# Side-chain swaps in a minibinder for a DUF3782 protein

The target is a DUF3782 domain-containing protein from Methanospirillum hungatei.

Target sequence: MDSEKSFRNGLAEILAGTGYSVQNFVTSDTKGVVFGRPAEIDIDVIIKGDRTIVVEIKSSVSKSDVFIFLKKVDFYRQISGKQVDNILMITPYIDDAARDIACQYNIIVCDTLSDIKPSIQKA

Starting binder sequence: MEEILKFIKKVVKDEKDLEEAIKDAEGLYAYVSLVREKRESGDYSEFFKAVSEKKYPENVESLLKDLYKVLSPYGVSEEEVREIMSSIL

Computed backbone of the complex, before any changes:
């Protein structure tokens, strides 16, 4: 059972009635923008009107995960042509060093589901 | 990255260690890629010069150390980790 899929389903429930919609995109990164090799890239986005938030849901977040997420955001900008208003990582566990890097790059980090709605509404 | 990942897959037996080692290698690539793409006058050329002298920035050294920590139980030395990753640095 994929705990990240369970979190994604929960995200849709949390955002019900807010006007935000959850979209999932799986697409080919043939030039290796994200991982340095061809790969399928799985990207979650929440959208309300013109506002777009790129989201990553992970059971844990390390320094590597933060940098990879930043590359996924860059890839999304390239393939969609959209302005990304915020970027968000949802995780119950994040290393202190990873949290510091996330803060440096203006990544919103939510370590509980109850934080998600207030965090995206404040931003 | 294909050759680096092939090496890691050959050496690492435990599935969780394999996932962690691959993630650390990919994280290092991602960081170097971010630095390359944020080219302002001087910033990237100083990074490139440091890498050519094998004097890596703090984030690079940190990620190399993380990767070494995962690979060392499988007999990979710190010098081997640096050499394997040199192609992307």

However plausible they seem, the structures and binding effects described here are computed, not measured.

Round 1. Binder K23, in helix 2, lies against target D65 and forms a salt bridge with it. What does K23Y do to the starting design? Prediction: Computed binding goes down sharply. The tyrosine touches target S64, D65 and I68 and hydrogen-bonds to D65, but it carries no charge. The wider contact apparently cannot make up for the lost salt bridge.

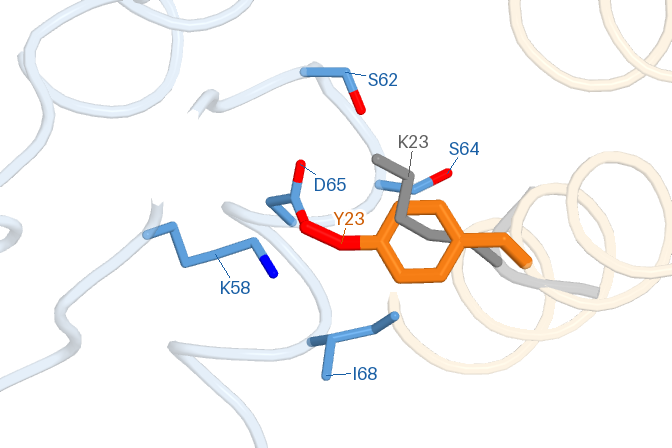
K23Y beside target S64, D65 and I68, with the old side chain in gray, the new one in orange and target residues in blue. In every panel, a dashed line is a polar contact in that particular model; the text follows the consensus of the predictions, so the two can differ.

Round 2. Binder A30, also in helix 2, rests against target F67 and I68. How does A30L fare? Prediction: The swap is computed to be highly unfavorable, and the binder has no reliable placement on the target. Leucine suits greasy neighbors chemically, so the likely problem is size: where a helix sits close to its partner, there may be room for little more than a methyl group.

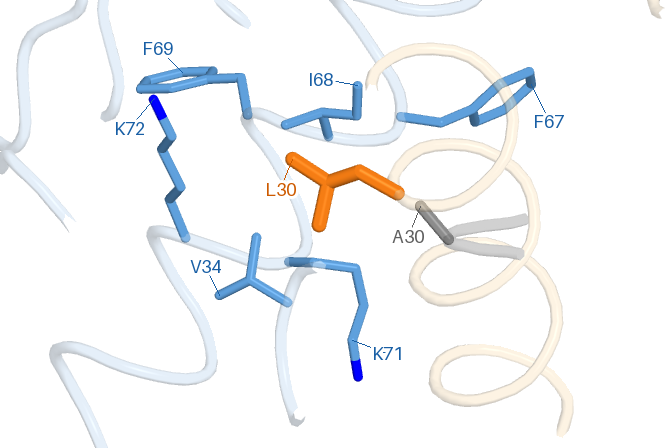
A30L overlaid on the earlier pose, among target V34, F67, I68 and K71.

Round 3. Binder N59, in helix 3, touches the ring of target F67. What follows from N59S? Prediction: Computed binding goes down. Serine makes no lasting contact with the target, probably because it is too short to reach F67. The starting design remains the best design so far.

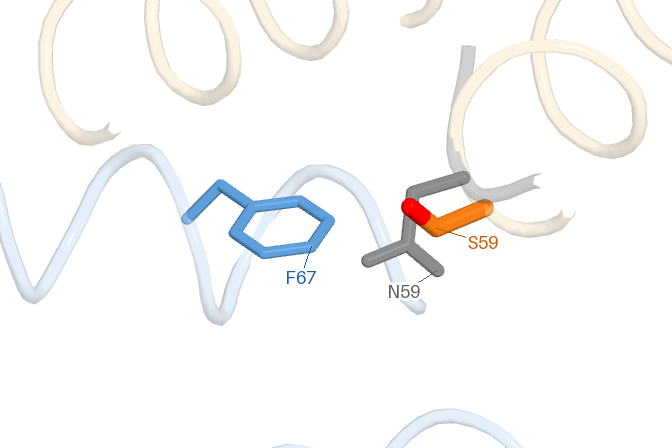
N59S near target F67.

Round 4. Binder E2, in helix 1, touches target R37, and binder Y31, in helix 2, lies against target F67. What is the effect of E2Q+Y31D? Prediction: The pair is predicted to be strongly deleterious, leaving the bound arrangement uncertain. Replacing an aromatic ring with a short acid beside F67 is a plausible cause, since a carboxylate is costly to shield from water. However, E2Q also removes a negative charge near R37, and the two effects cannot be separated.

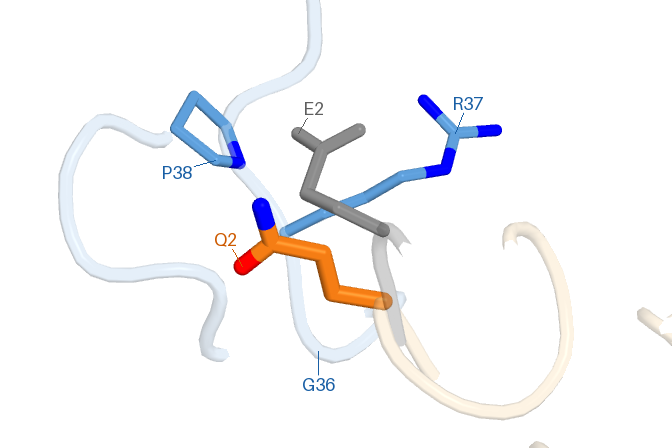
E2Q overlaid on the earlier pose, near target G36, R37 and P38.

Round 5. Binder N59 contacts target F67 through a short, neutral side chain. How does N59K compare? Prediction: The swap is predicted to be neutral, and it is not kept. Lysine retains the F67 contact and adds a hydrogen bond to target Q104. The cost of holding a flexible, charged chain in place may cancel what that bond offers.

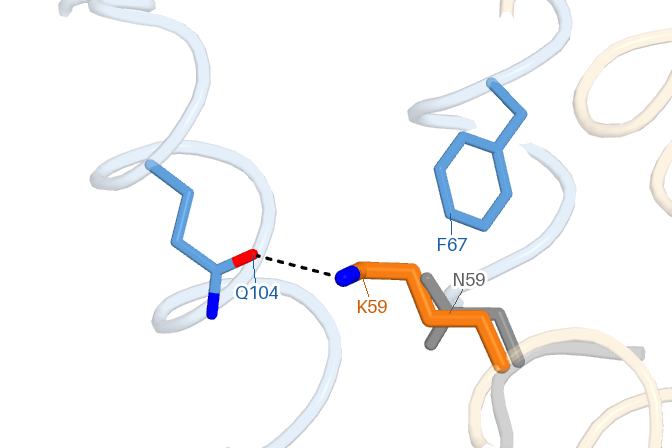
N59K with target F67 and Q104.

Round 6. Binder E26, in helix 2, leans on target F35 and forms a salt bridge with target R37. What happens with E26L? Prediction: Computed binding drops steeply, and no dependable complex emerges. Leucine could in principle lie against a phenylalanine, but it cannot pair with arginine, which suggests that the acid is the important part of this residue.

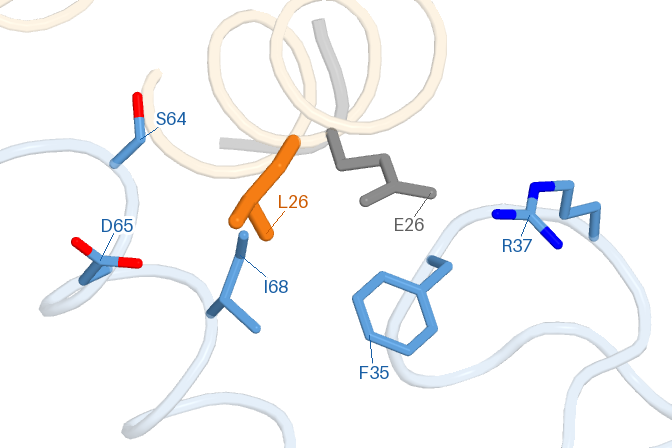
E26L overlaid on the earlier pose, near target F35, R37 and I68.

Round 7. Binder L5, in helix 1, touches target R37, while binder L34, in helix 2, nestles among target F67, L70 and K71. What does L5G+L34M do? Prediction: This combination is computed to be very unfavorable, with no clear docking position. Glycine removes a side chain and tends to loosen a helix, while methionine stays hydrophobic but is more flexible than leucine and differently shaped. Either swap, or both, could be responsible.

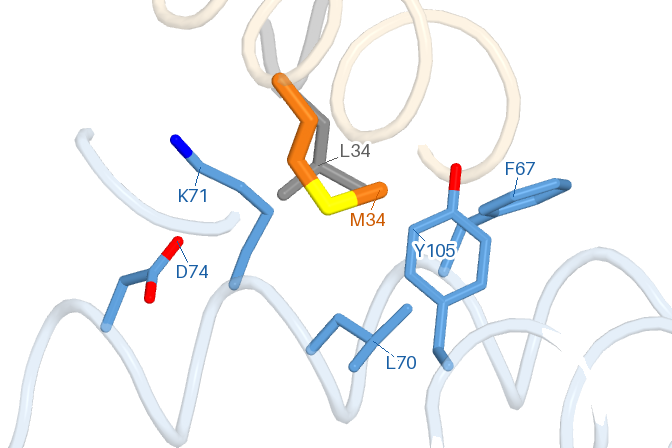
L34M among target F67, L70, K71, D74 and Y105.

Round 8. Binder E2 touches target R37. Binder Y29, in helix 2, covers target loop residues V34, F35 and G36 and hydrogen-bonds to the backbone of target G32. How does E2K+Y29A fare? Prediction: Computed binding goes down a long way. Neither new residue holds a contact with the target, the binder shifts, and binder L34 loses touch with target F67. Removing the ring probably frees an anchor on the loop, though a lysine near R37 may add repulsion.

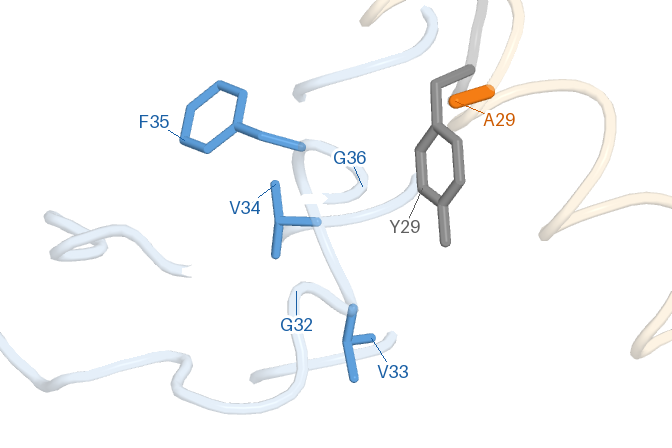
Y29A beside the target loop from G32 to G36.

Round 9. Binder E26 meets target F35 and R37, and binder S62, in helix 3, hydrogen-bonds to target K63. What comes of E26G+S62V? Prediction: The swaps are predicted to be severely deleterious, and the binder's position is poorly defined. Glycine cannot make the salt bridge, and the valine side chain cannot make the hydrogen bond. The result agrees with a need for an acid at position 26, but does not isolate it.

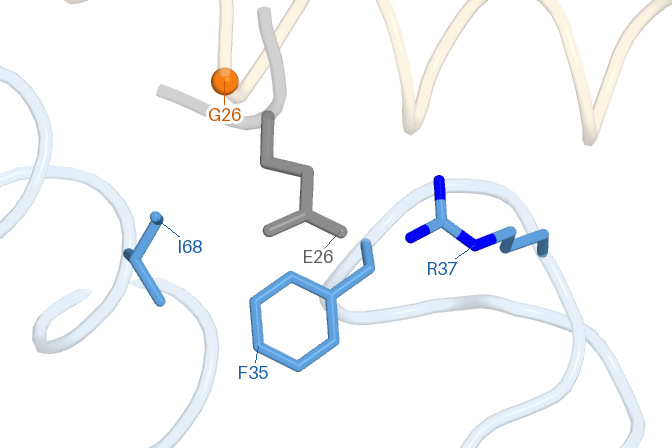
E26G near target F35, R37 and I68.

Round 10. Binder E37, in helix 2, forms a salt bridge with target K71 but also sits close to the like charge of target D74. What is the net effect of E37W? Prediction: Computed binding falls heavily, and the modelled complex becomes unreliable. Any relief from repulsion by D74 seems to be outweighed by losing the K71 pairing, by forcing a large ring into a charged patch, or by both.

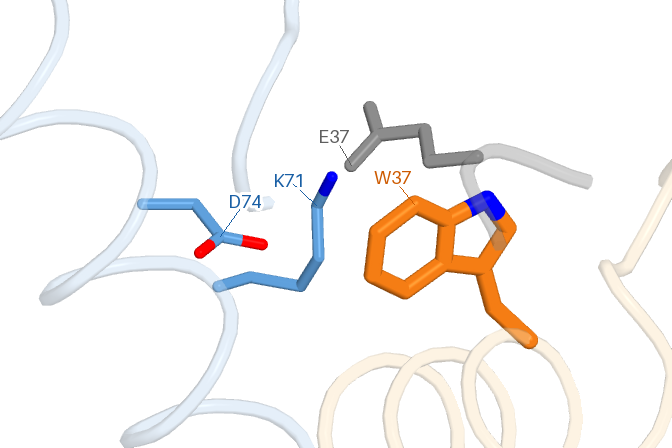
E37W overlaid on the earlier pose, beside target K71 and D74.

Round 11. The hydroxyl of binder S62 is a hydrogen-bond partner for target K63. What does S62Q do? Prediction: It is computed to be strongly unfavorable, with no well-defined binding mode. Glutamine can also accept a hydrogen bond, so polarity alone appears insufficient, and the longer chain may not fit. The starting design is still the best design so far.

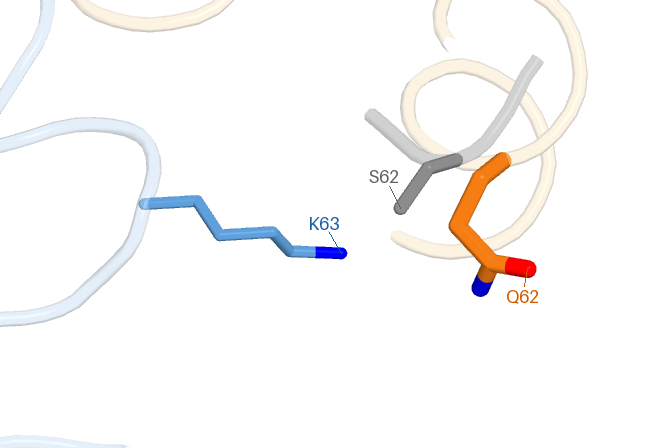
S62Q overlaid on the earlier pose, beside target K63.

Round 12. Binder D24, in helix 2, hydrogen-bonds to target S64, while binder E79, in helix 4, has no consistent contact with the target. How does D24I+E79K compare? Prediction: Computed binding goes up, and this becomes the best design so far. I24 only grazes S64 and K79 stays clear of the target, although binder L63 now touches target K63. These contacts do little to explain the gain. Removing an acid from the neighborhood of target D65 might help, as might the more positive overall charge, but neither swap can be credited alone.

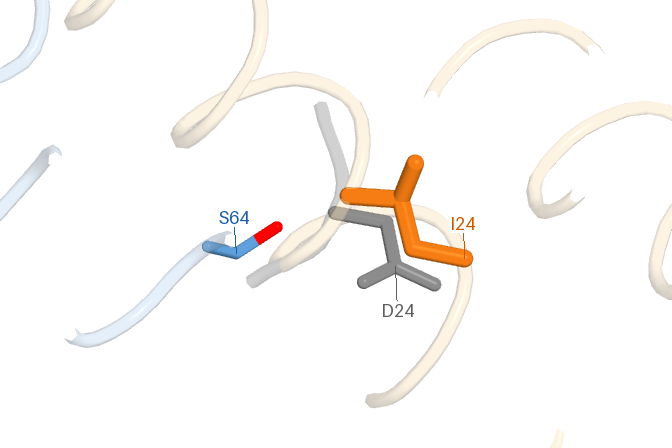
D24I beside target S64.

Round 13. With D24I+E79K carried forward, binder E26 touches target F35 and I68 and pairs with target R37, and binder L34 lies against target L70 and K71. What does E26L+L34H do? Prediction: The pair is predicted to be highly deleterious, and the docking is again uncertain. E26L caused a large computed loss by itself in round 6 and could account for this one. Little can therefore be concluded about the more polar histidine at position 34.

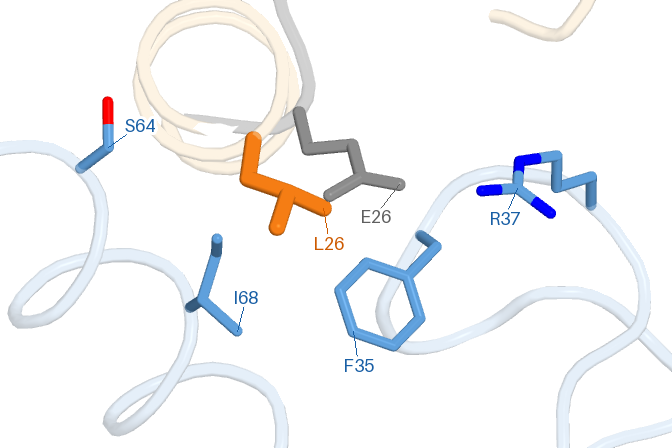
E26L overlaid on the earlier pose, near target F35, R37, S64 and I68.

Round 14. Binder S62 hydrogen-bonds to target K63, while binder L64, also in helix 3, makes no regular contact with the target. What results from S62D+L64I? Prediction: Computed binding goes down. D62 forms a salt bridge with K63 and I64 stays off the target, but binder L63 loses its contact with K63. Binder D66 already pairs with that lysine in the starting design, so a second acid may add little. The beta-branched isoleucine could also disturb the helix.

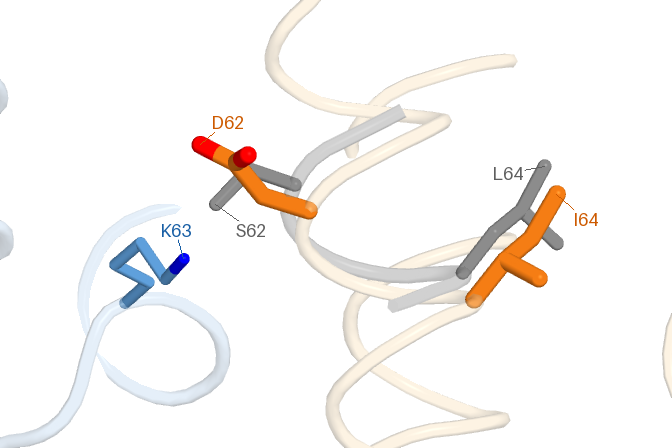
S62D+L64I, shown with target K63.

Round 15. In the best design so far, binder N59 still rests on target F67. What is the effect of N59H? Prediction: The swap is predicted to be beneficial and is carried forward with D24I+E79K. Histidine touches target F67 and I101 and hydrogen-bonds to target Q104. Lysine also reached Q104 without a computed gain, so the advantage probably comes from a rigid ring that also meets I101. The surrounding interface adjusts as well. Binder Y31 gains a hydrogen bond to target Y105, binder L34 reaches target D74, and binder A30 trades target F67 for K71. Binder S33 and L63 no longer press against target K71 and K63, respectively.

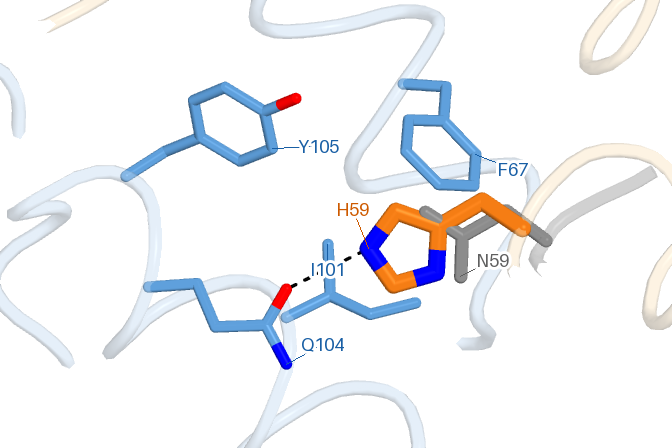
N59H among target F67, I101, Q104 and Y105.

Round 16. Binder I24 lightly brushes target S64, and binder E26 touches target F35 and pairs with target R37. How does I24T+E26D fare? Prediction: Computed binding is essentially unchanged, and the swaps are not kept. T24 makes similarly slight contact with S64, while D26 retains F35 and the R37 salt bridge and also touches target I68. Unless the two swaps offset each other, charge seems to matter more than length at position 26, and position 24 does not need isoleucine specifically.

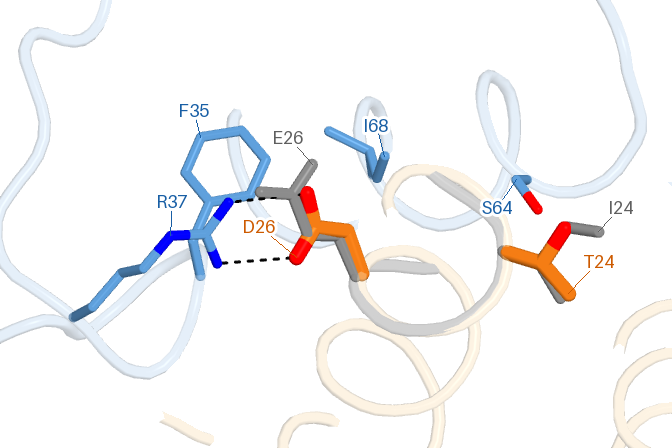
I24T+E26D near target F35, R37, S64 and I68.

Round 17. Binder L34 now sits against target L70, K71 and D74. What does L34R do? Prediction: The swap is computed to be very unfavorable, with no trustworthy bound structure. Arginine might have paired with D74, but it also brings a long, positively charged chain next to K71 and L70. A compact hydrophobic side chain probably suits this site better.

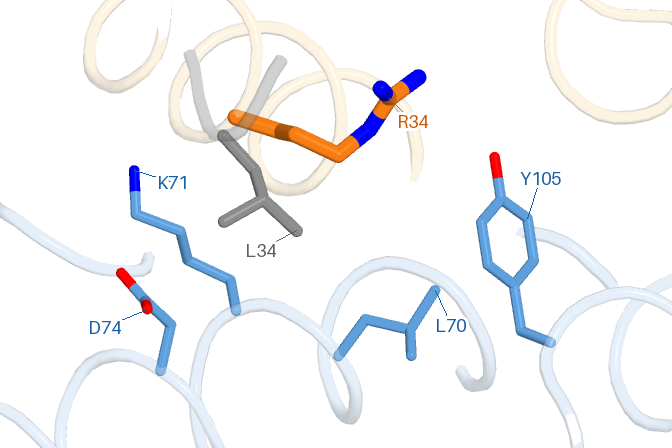
L34R overlaid on the earlier pose, among target L70, K71, D74 and Y105.

The best design overall comes from round 15 and carries D24I+N59H+E79K. Its computed binding is better than that of the starting design, and its interface is predicted with confidence.

Final binder sequence: MEEILKFIKKVVKDEKDLEEAIKIAEGLYAYVSLVREKRESGDYSEFFKAVSEKKYPEHVESLLKDLYKVLSPYGVSEKEVREIMSSIL

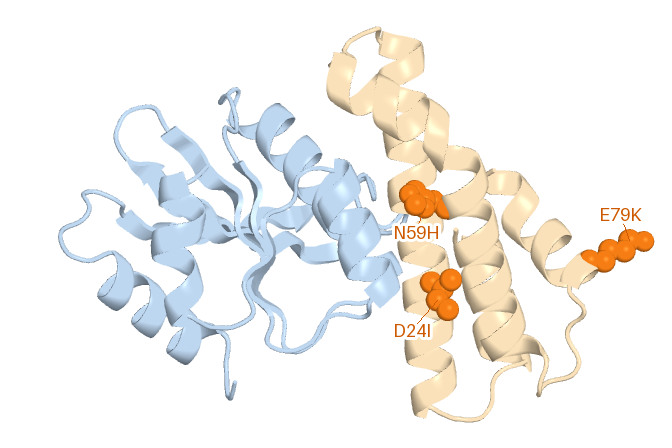
The whole final complex, with the target in pale blue, the binder in pale orange and the side chains that differ from the start as orange spheres.

For this target, the predictions favor a binder whose helices 2 and 3 cover the patch around target F67, I68 and L70, with charged partners around its edge. In the hydrophobic center, they favor a small residue at binder position 30 and leucine at 34. At 59 they favor histidine, which spans target F67, I101 and Q104. The tyrosines at binder 29 and 31 look worth keeping for their contacts with the target's V34–G36 loop and with F67 and Y105, though each was changed only in a pair. Binder F47, F48, V51, S52 and K55 also meet target Q104–N106 in the final model, but are untested.

Around the edge, the predictions favor lysine at binder 23 for target D65, an acid at 26 for target R37, glutamate at 37 for target K71, and serine at 62 for target K63. Binder K38 and D66 add modelled salt bridges to target D74 and K63. Position 24 appears able to do without its acid and its hydrogen bond.

The changes to avoid, on these predictions, are trading a salt bridge for an uncharged bulky group, enlarging binder 30 or 62, shortening 59 and putting a positive charge at 34. An extra hydrogen bond or salt bridge does not by itself assure better computed binding, and seems to help only when the side chain carrying it also fits its surroundings.